Q: A lone phenylalanine sits among the arginines of this helical site on a DUF3606 domain-containing protein from Rhodobacterales. The binder is an antibody Fv, with heavy (HC) and light (LC) chains each numbered sequentially.

Target: MTWDQIARQPDPALPQLRRRFPRIDRDMIVEVGADKEAAIDKIAERHDLTKREADRELDDLLFAMRLRRVAHESRKAMAD

Starting binder: VH: QVQLVESGPALVKPTQTLTLTCSFSGFSDSLDDVEVSWIRQPPGKALEWLALILFENLKYYSSSLKTRLTISKDTSKSQVVLTMTNMDPVDTATYYCARGDQGRDRPRGYLELWGRGTLVTVSS VL: QPVLTQPPSASGTPGQRVTISCSGSSSNIGFDSFSWYQQVPGTAPKLLIYGKDYRPSGVPDRFSGSKSATSASLAISGLQSEDEADYYCAAIVLGVKVTAVFGGGTKLTVL

Backbone model:
Amino acid sequence: MTWDQIARQPDPALPQLRRRFPRIDRDMIVEVGADKEAAIDKIAERHDLTKREADRELDDLLFAMRLRRVAHESRKAMAD
Amino acid sequence: QVQLVESGPALVKPTQTLTLTCSFSGFSDSLDDVEVSWIRQPPGKALEWLALILFENLKYYSSSLKTRLTISKDTSKSQVVLTMTNMDPVDTATYYCARGDQGRDRPRGYLELWGRGTLVTVSS
Amino acid sequence: QPVLTQPPSASGTPGQRVTISCSGSSSNIGFDSFSWYQQVPGTAPKLLIYGKDYRPSGVPDRFSGSKSATSASLAISGLQSEDEADYYCAAIVLGVKVTAVFGGGTKLTVL
Repeated sequence: MTWDQIARQPDPALPQLRRRFPRIDRDMIVEVGADKEAAIDKIAERHDLTKREADRELDDLLFAMRLRRVAHESRKAMAD
Repeated sequence: QVQLVESGPALVKPTQTLTLTCSFSGFSDSLDDVEVSWIRQPPGKALEWLALILFENLKYYSSSLKTRLTISKDTSKSQVVLTMTNMDPVDTATYYCARGDQGRDRPRGYLELWGRGTLVTVSS
Repeated sequence: QPVLTQPPSASGTPGQRVTISCSGSSSNIGFDSFSWYQQVPGTAPKLLIYGKDYRPSGVPDRFSGSKSATSASLAISGLQSEDEADYYCAAIVLGVKVTAVFGGGTKLTVL
């Protein structure tokens, strides 16, 4: 899952995002939009992280979300 | 703290089935959440990623070896098992198990912890 | 099946900067699909760099990386004799399924 995809439809991703980053909300996502660098800056500010730490943590989460999506699609295809 | 140890036969005859076990010690996480890869390296040659088992028992195999490989978790023994059928002398290699970082939201794309490897020789 | 291509060898003298390239045959899905491993002969590989330029604890900061969607580069500054080893790039590709692959490896010689 890319940040751009989340920015277009935040609600499905918001619970998992907040589990990792409790201090983000929908208003922040709407404000930054598809600008991933702006999102990293806001996450860092709100969670007392460096920009590098926030960048890493967000990349880790986005990869994990995409991997779980691929896993779900694989199981659905095998069941068919 | 957490250690991976490969175990299995040092010598296998052609056509036999190889079974390798990756055992975990110092492990505190659920085995269901542990992601493990098997990698091999023929003497003097490159690393080859053989198989990967992920969360929710999701499995991936090298496309060239897919019909010969089976990977599974045995949660009761804290082990991951690789089976490779129809062994041939070209399969002589050191076999490694390795795992990624075990955070719930950590990436799955790198292998942070490796076993020391076990040499498997396939010969008559 | 994606292929990662590395030069088979590289060399440098102590104190110099050396780079090792890794090129993919197809696009992958982000920065976190590449990683670098160091293998000293007779030992297991060791994670050196992951993601865009992250180092595990214990890896010196003279090791750095860069990557794009299809390629990566490992840089070693202040080259030391103990850096003589084999270096492998690796990727996870998230397409319709998960695919995992190593590059062919680069033997680094310190002259």

What do the outcomes rest on?

A: Every structure and effect here is computed, not measured. Each mutant is compared with the template, the best design so far.

Q: Take HC N57Y with LC Y54Q. HC Asn57 has no steady contact, while LC Tyr54 lies against target Arg52 and Arg56 and hydrogen-bonds to the latter's backbone. Is the predicted effect on affinity positive, negative, or null?

A: Strongly negative. No reliable pose emerges. Glutamine may miss the flat face that a ring offers arginines, though the HC change could also be responsible.

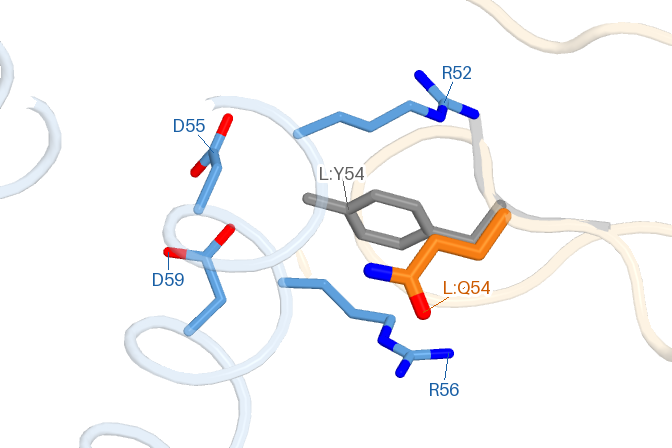
LC Y54Q laid onto the template's pose by target Arg52, Asp55, Arg56 and Asp59, with the old side chain gray, the new orange and the target blue. In every panel, a dashed line is a polar contact in that particular model; the text goes by what most predictions agree on, which may be fewer bonds.

Q: LC Leu94 rests on target Phe63, Arg66 and Leu67, and LC Gly95 grazes Val70. What affinity change is expected for L94Y with G95A?

A: A large decrease, again without a trustworthy pose. Tyrosine may be too bulky, or the loop may need glycine's flexibility.

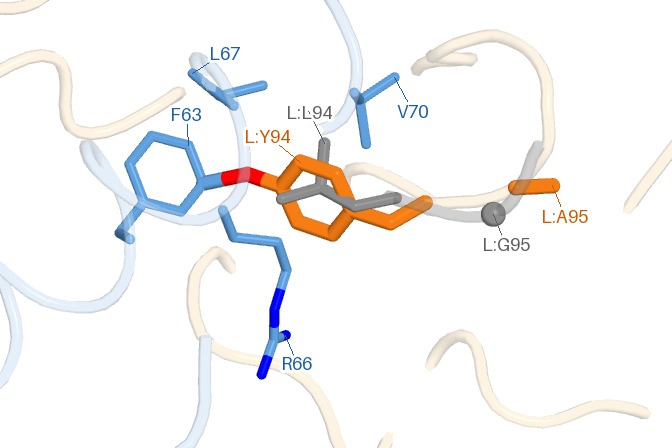
LC L94Y and G95A near target Phe63, Arg66, Leu67 and Val70.

Q: HC Leu54 meets target Leu67, and HC Arg104 brushes Arg68. Does modelled binding get worse or better with L54A and R104W?

A: Most likely neither. Alanine hardly reaches Leu67, while tryptophan lies against target Arg19 and gains a backbone hydrogen bond with Arg68. Loss and gain may cancel.

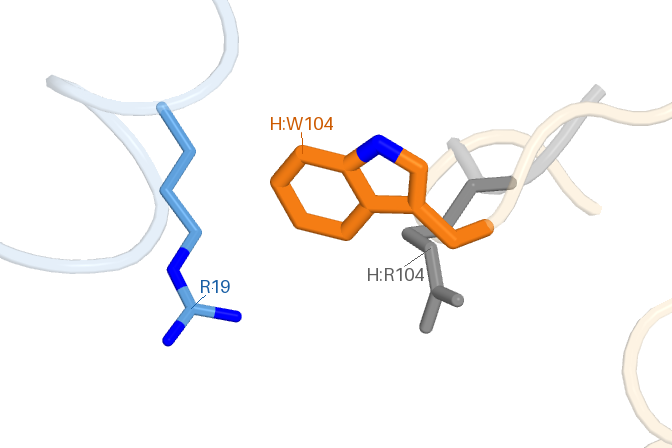
HC R104W beside target Arg19.

Q: HC Leu58 touches target Ala71, and HC Gly109 just reaches Phe63. Is the predicted effect of L58F with G109S positive, negative, or null?

A: Strongly positive, and this becomes the template. The ring spans target Ala71, His72 and Arg75, and serine settles against Phe63. Both probably fill unused space, so the credit cannot be divided.

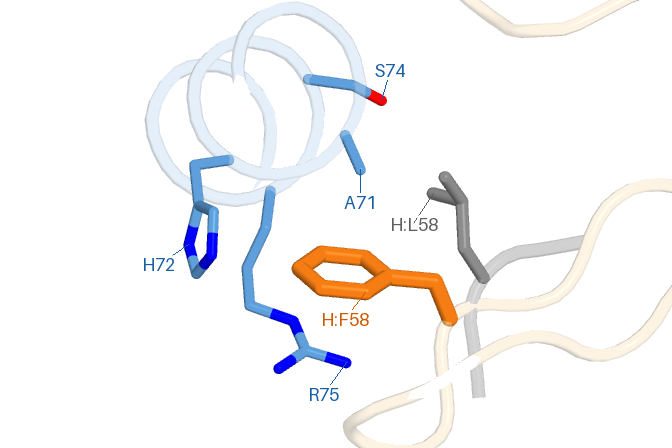
HC L58F with target Ala71, His72, Ser74 and Arg75.

Q: HC Asp105 forms a salt bridge with target Arg19, and HC Tyr110 skims Asp60. What is the expected affinity change for D105L with Y110R?

A: An increase, so both are carried forward. Leucine finds no steady partner, but arginine pairs with Asp60, and HC Tyr60 gains a hydrogen bond to target Ser74. These gains plausibly outweigh the lost bridge.

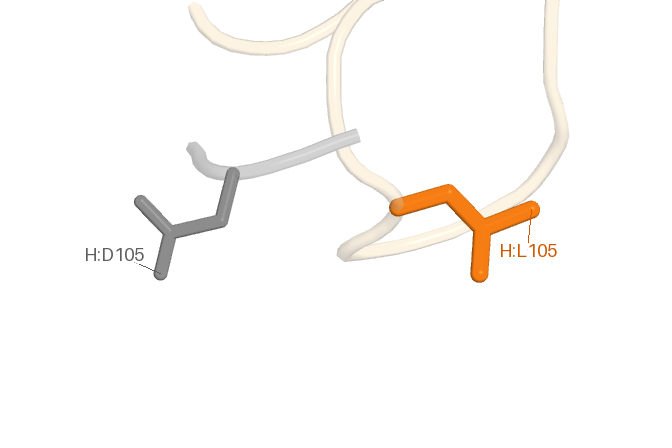
HC D105L, with the old binder laid onto the new pose and no target residue close enough to draw.

Q: HC Arg108 lightly touches target Asp60 and Phe63, and LC Leu94 sits on Phe63, Arg66 and Leu67. Is predicted binding worse or better with HC R108N and LC L94V?

A: Worse. Valine keeps those contacts, adding target Val70 and a backbone hydrogen bond with Arg66. Asparagine only grazes Phe63, and the Ser74 bond disappears. Removing positive charge near Asp60 may be the cost.

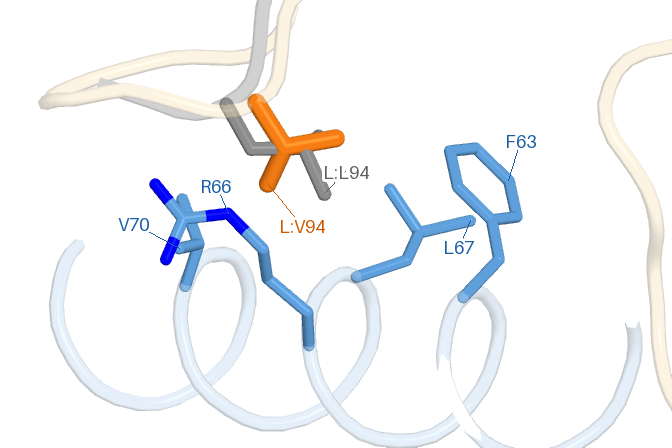
LC L94V among target Phe63, Arg66, Leu67 and Val70.

Q: LC Tyr54 covers target Arg52 and Arg56, hydrogen-bonding to Asp55 and the Arg56 backbone. LC Ile92 touches Phe63. Do Y54F and I92F have a positive, negative, or null effect on computed affinity?

A: Positive, and both join the template. LC Phe54 loses the hydrogen bonds but lies against Arg52, Asp55 and Arg56, while LC Phe92 meets Phe63. Ring-to-ring packing may help, and the hydroxyl seems dispensable.

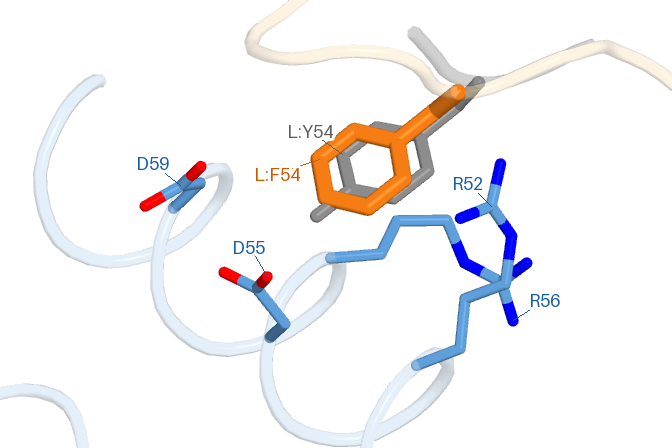
LC Y54F against target Arg52, Asp55, Arg56 and Asp59.

Q: LC Asp32 pairs with target Arg66, and framework residue LC Tyr50 leans on Arg56. What affinity change is expected for D32G with Y50N?

A: A large decrease, with a different pose. Glycine just brushes Arg56, and asparagine has no steady contact. Removing a salt bridge and a ring together probably unseats the light chain.

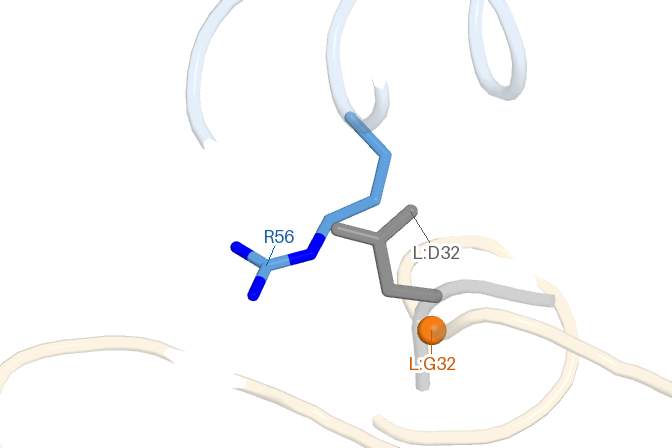
LC D32G near target Arg56, with the old binder laid onto the new pose.

Q: LC Asp53 has a backbone hydrogen bond with target Arg52, and LC Val98 touches Leu67 and Val70. Does modelled binding worsen or improve with D53N and V98I?

A: Most likely neither, so the template stays. Asparagine keeps the bond, and isoleucine extends the packing to target Ala71. Both changes seem conservative enough to fit.

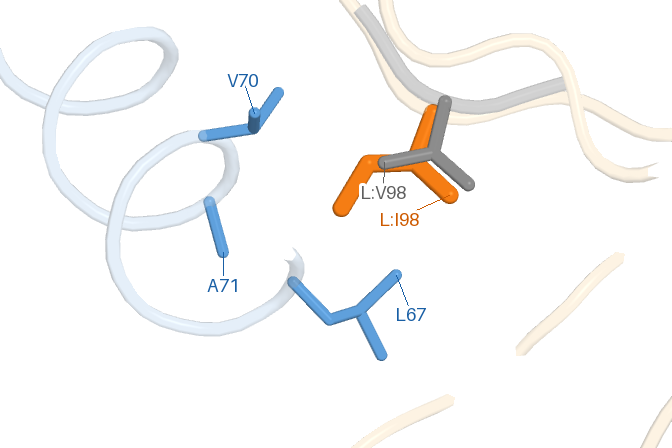
LC V98I with target Leu67, Val70 and Ala71.

Q: In this template HC Arg108 bridges to target Asp60, as LC Asp32 does to Arg66. Is the predicted effect of HC R108Y with LC D32F positive, negative, or null?

A: Strongly negative. Tyrosine lands on target Leu67, and phenylalanine on Phe63 and Arg66. HC Arg106 picks up target Glu57 and Asp60 but approaches the like-charged Arg56. HC Pro107 leaves target Ala64 and Leu67, and the Ser74 bond goes. The new packing apparently cannot replace the original charge pairs.

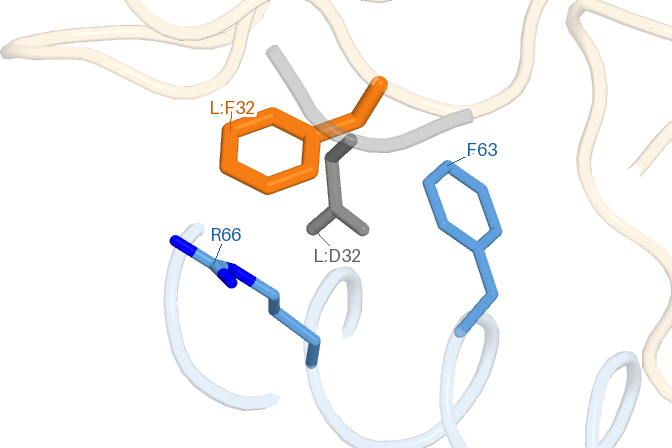
LC D32F beside target Phe63 and Arg66.

Q: HC Arg110 also pairs with target Asp60, and LC Phe54 covers Arg52, Asp55 and Arg56. What is the expected affinity change for HC R110V with LC F54Y?

A: A large decrease. Valine makes no steady contact, while tyrosine packs against Arg56 and hydrogen-bonds to its backbone and to target Asp59. Target Leu67 trades HC Pro107 for HC Phe55. Earlier templates tolerate this tyrosine, so the lost salt bridge is the likelier cause.

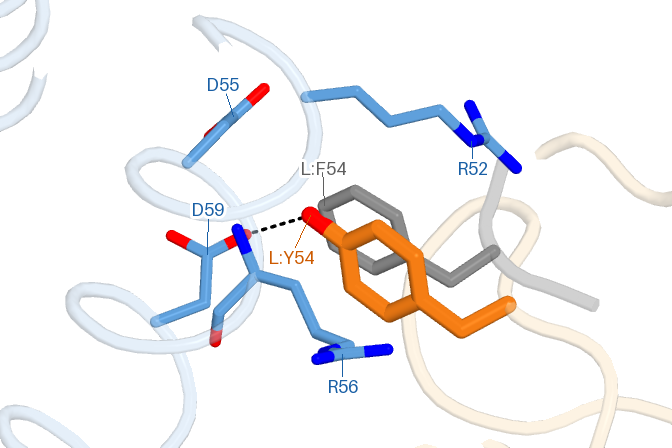
LC F54Y with target Arg52, Asp55, Arg56 and Asp59.

Q: HC Phe55 rests on target Arg68, and LC Val98 on Leu67 and Val70. Is predicted binding worse or better with HC F55H and LC V98T?

A: Much worse. Both contacts fade to a graze, and the Ser74 bond is lost. The more polar replacements probably pack less well against these surfaces.

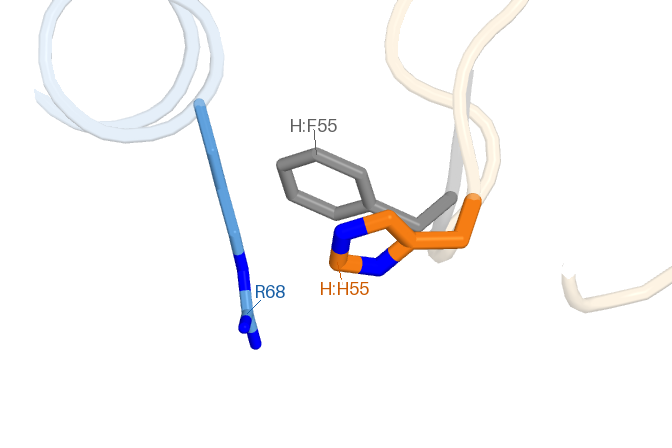
HC F55H by target Arg68, with the old binder laid onto the new pose.

Q: HC Ser109 sits against target Phe63, and LC Asp32 pairs with Arg66. Is the computed effect of HC S109F with LC D32E positive, negative, or null?

A: Strongly negative. Glutamate keeps the bridge and packs against Phe63 and Arg66, and HC Arg106 gains a bridge to target Glu57. The new phenylalanine finds no steady contact. It may not fit where serine does, though the longer acid could also disturb the site.

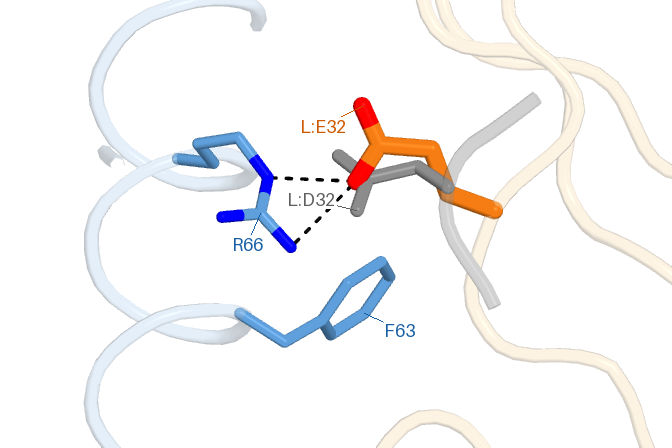
LC D32E next to target Phe63 and Arg66.

Q: HC Arg106 lies along target Leu61 and Ala64, and LC Phe54 along Arg52, Asp55 and Arg56. What affinity change is expected for HC R106W with LC F54Q?

A: A large decrease, with no dependable pose. Both mutants carrying LC Gln54 end this way, which suggests the ring matters, although neither isolates it.

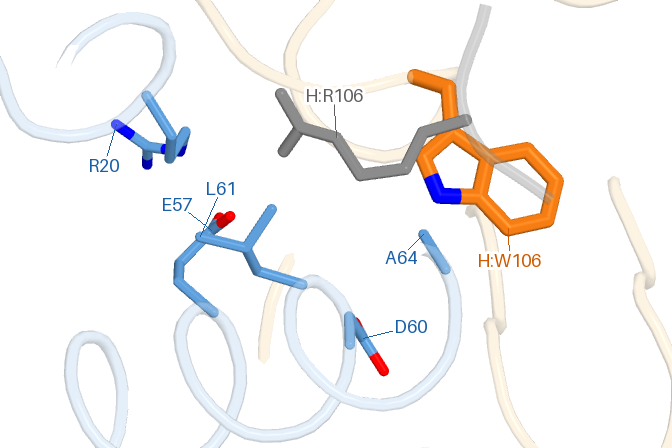
HC R106W with target Arg20, Glu57, Asp60, Leu61 and Ala64.

Q: HC Leu54 contacts target Leu67, and LC Asp53 has its backbone hydrogen bond with Arg52. Does modelled binding get worse or better with HC L54Y and LC D53E?

A: Much worse, and the pose is uncertain, so contacts cannot explain it. With alanine apparently tolerated at HC 54, crowding by tyrosine is one possibility.

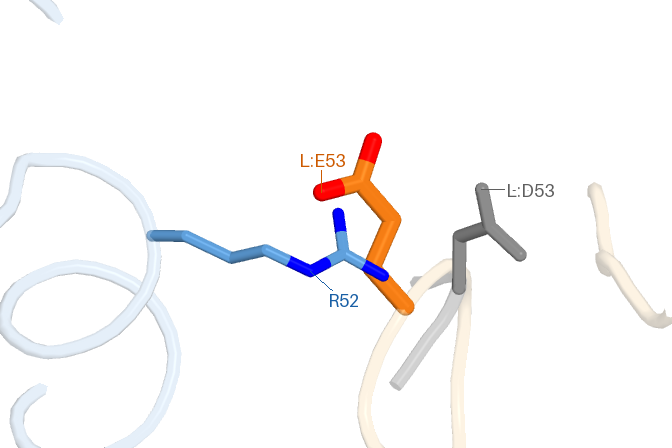
LC D53E laid onto the template's pose near target Arg52.

Q: HC Pro107 touches target Ala64 and Leu67, and LC Asp32 bridges to Arg66. Is the predicted effect of HC P107R with LC D32W positive, negative, or null?

A: Negative. Arginine keeps only Ala64, and tryptophan has no steady partner. HC Phe55 now reaches Leu67 and LC Phe31 reaches Arg66, but that seems not to repay the lost bridge and proline's rigidity.

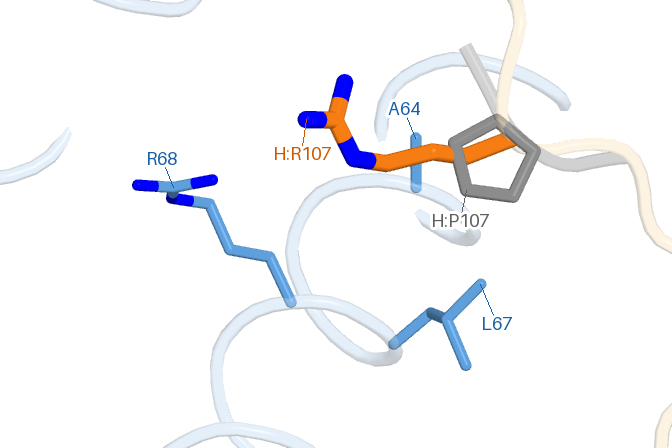
HC P107R near target Ala64, Leu67 and Arg68.

Q: Which design comes out best overall?

A: The template carrying HC L58F, D105L, G109S and Y110R with LC Y54F and I92F. It has a confidently modelled interface and is predicted to bind far better than the start.

Its sequence: VH: QVQLVESGPALVKPTQTLTLTCSFSGFSDSLDDVEVSWIRQPPGKALEWLALILFENFKYYSSSLKTRLTISKDTSKSQVVLTMTNMDPVDTATYYCARGDQGRLRPRSRLELWGRGTLVTVSS VL: QPVLTQPPSASGTPGQRVTISCSGSSSNIGFDSFSWYQQVPGTAPKLLIYGKDFRPSGVPDRFSGSKSATSASLAISGLQSEDEADYYCAAFVLGVKVTAVFGGGTKLTVL

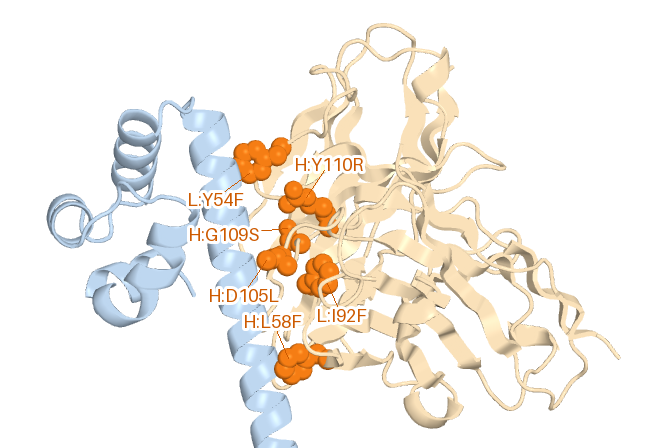
The whole final complex, with the target pale blue, the binder pale orange and the changed side chains as orange spheres.

Q: What does this target want from a binder?

A: The predictions favor close packing along the helical face, with matched charges beside it. Target Phe63 takes a ring at LC 92 and a small serine at HC 109. Leu67 and Val70 suit aliphatic side chains, supplied by HC Leu54, HC Pro107 and LC Val98. Rings at HC 55, HC 58, LC 50 and LC 54 lie against the target's arginines. Target Asp60 favors arginines at HC 108 and 110, and Arg66 favors aspartate at LC 32.

The predictions disfavor giving up those charge pairs, making the packing residues more polar, or putting large rings at HC 54, HC 109 or LC 94. Since every change comes in a pair, these preferences remain inferences.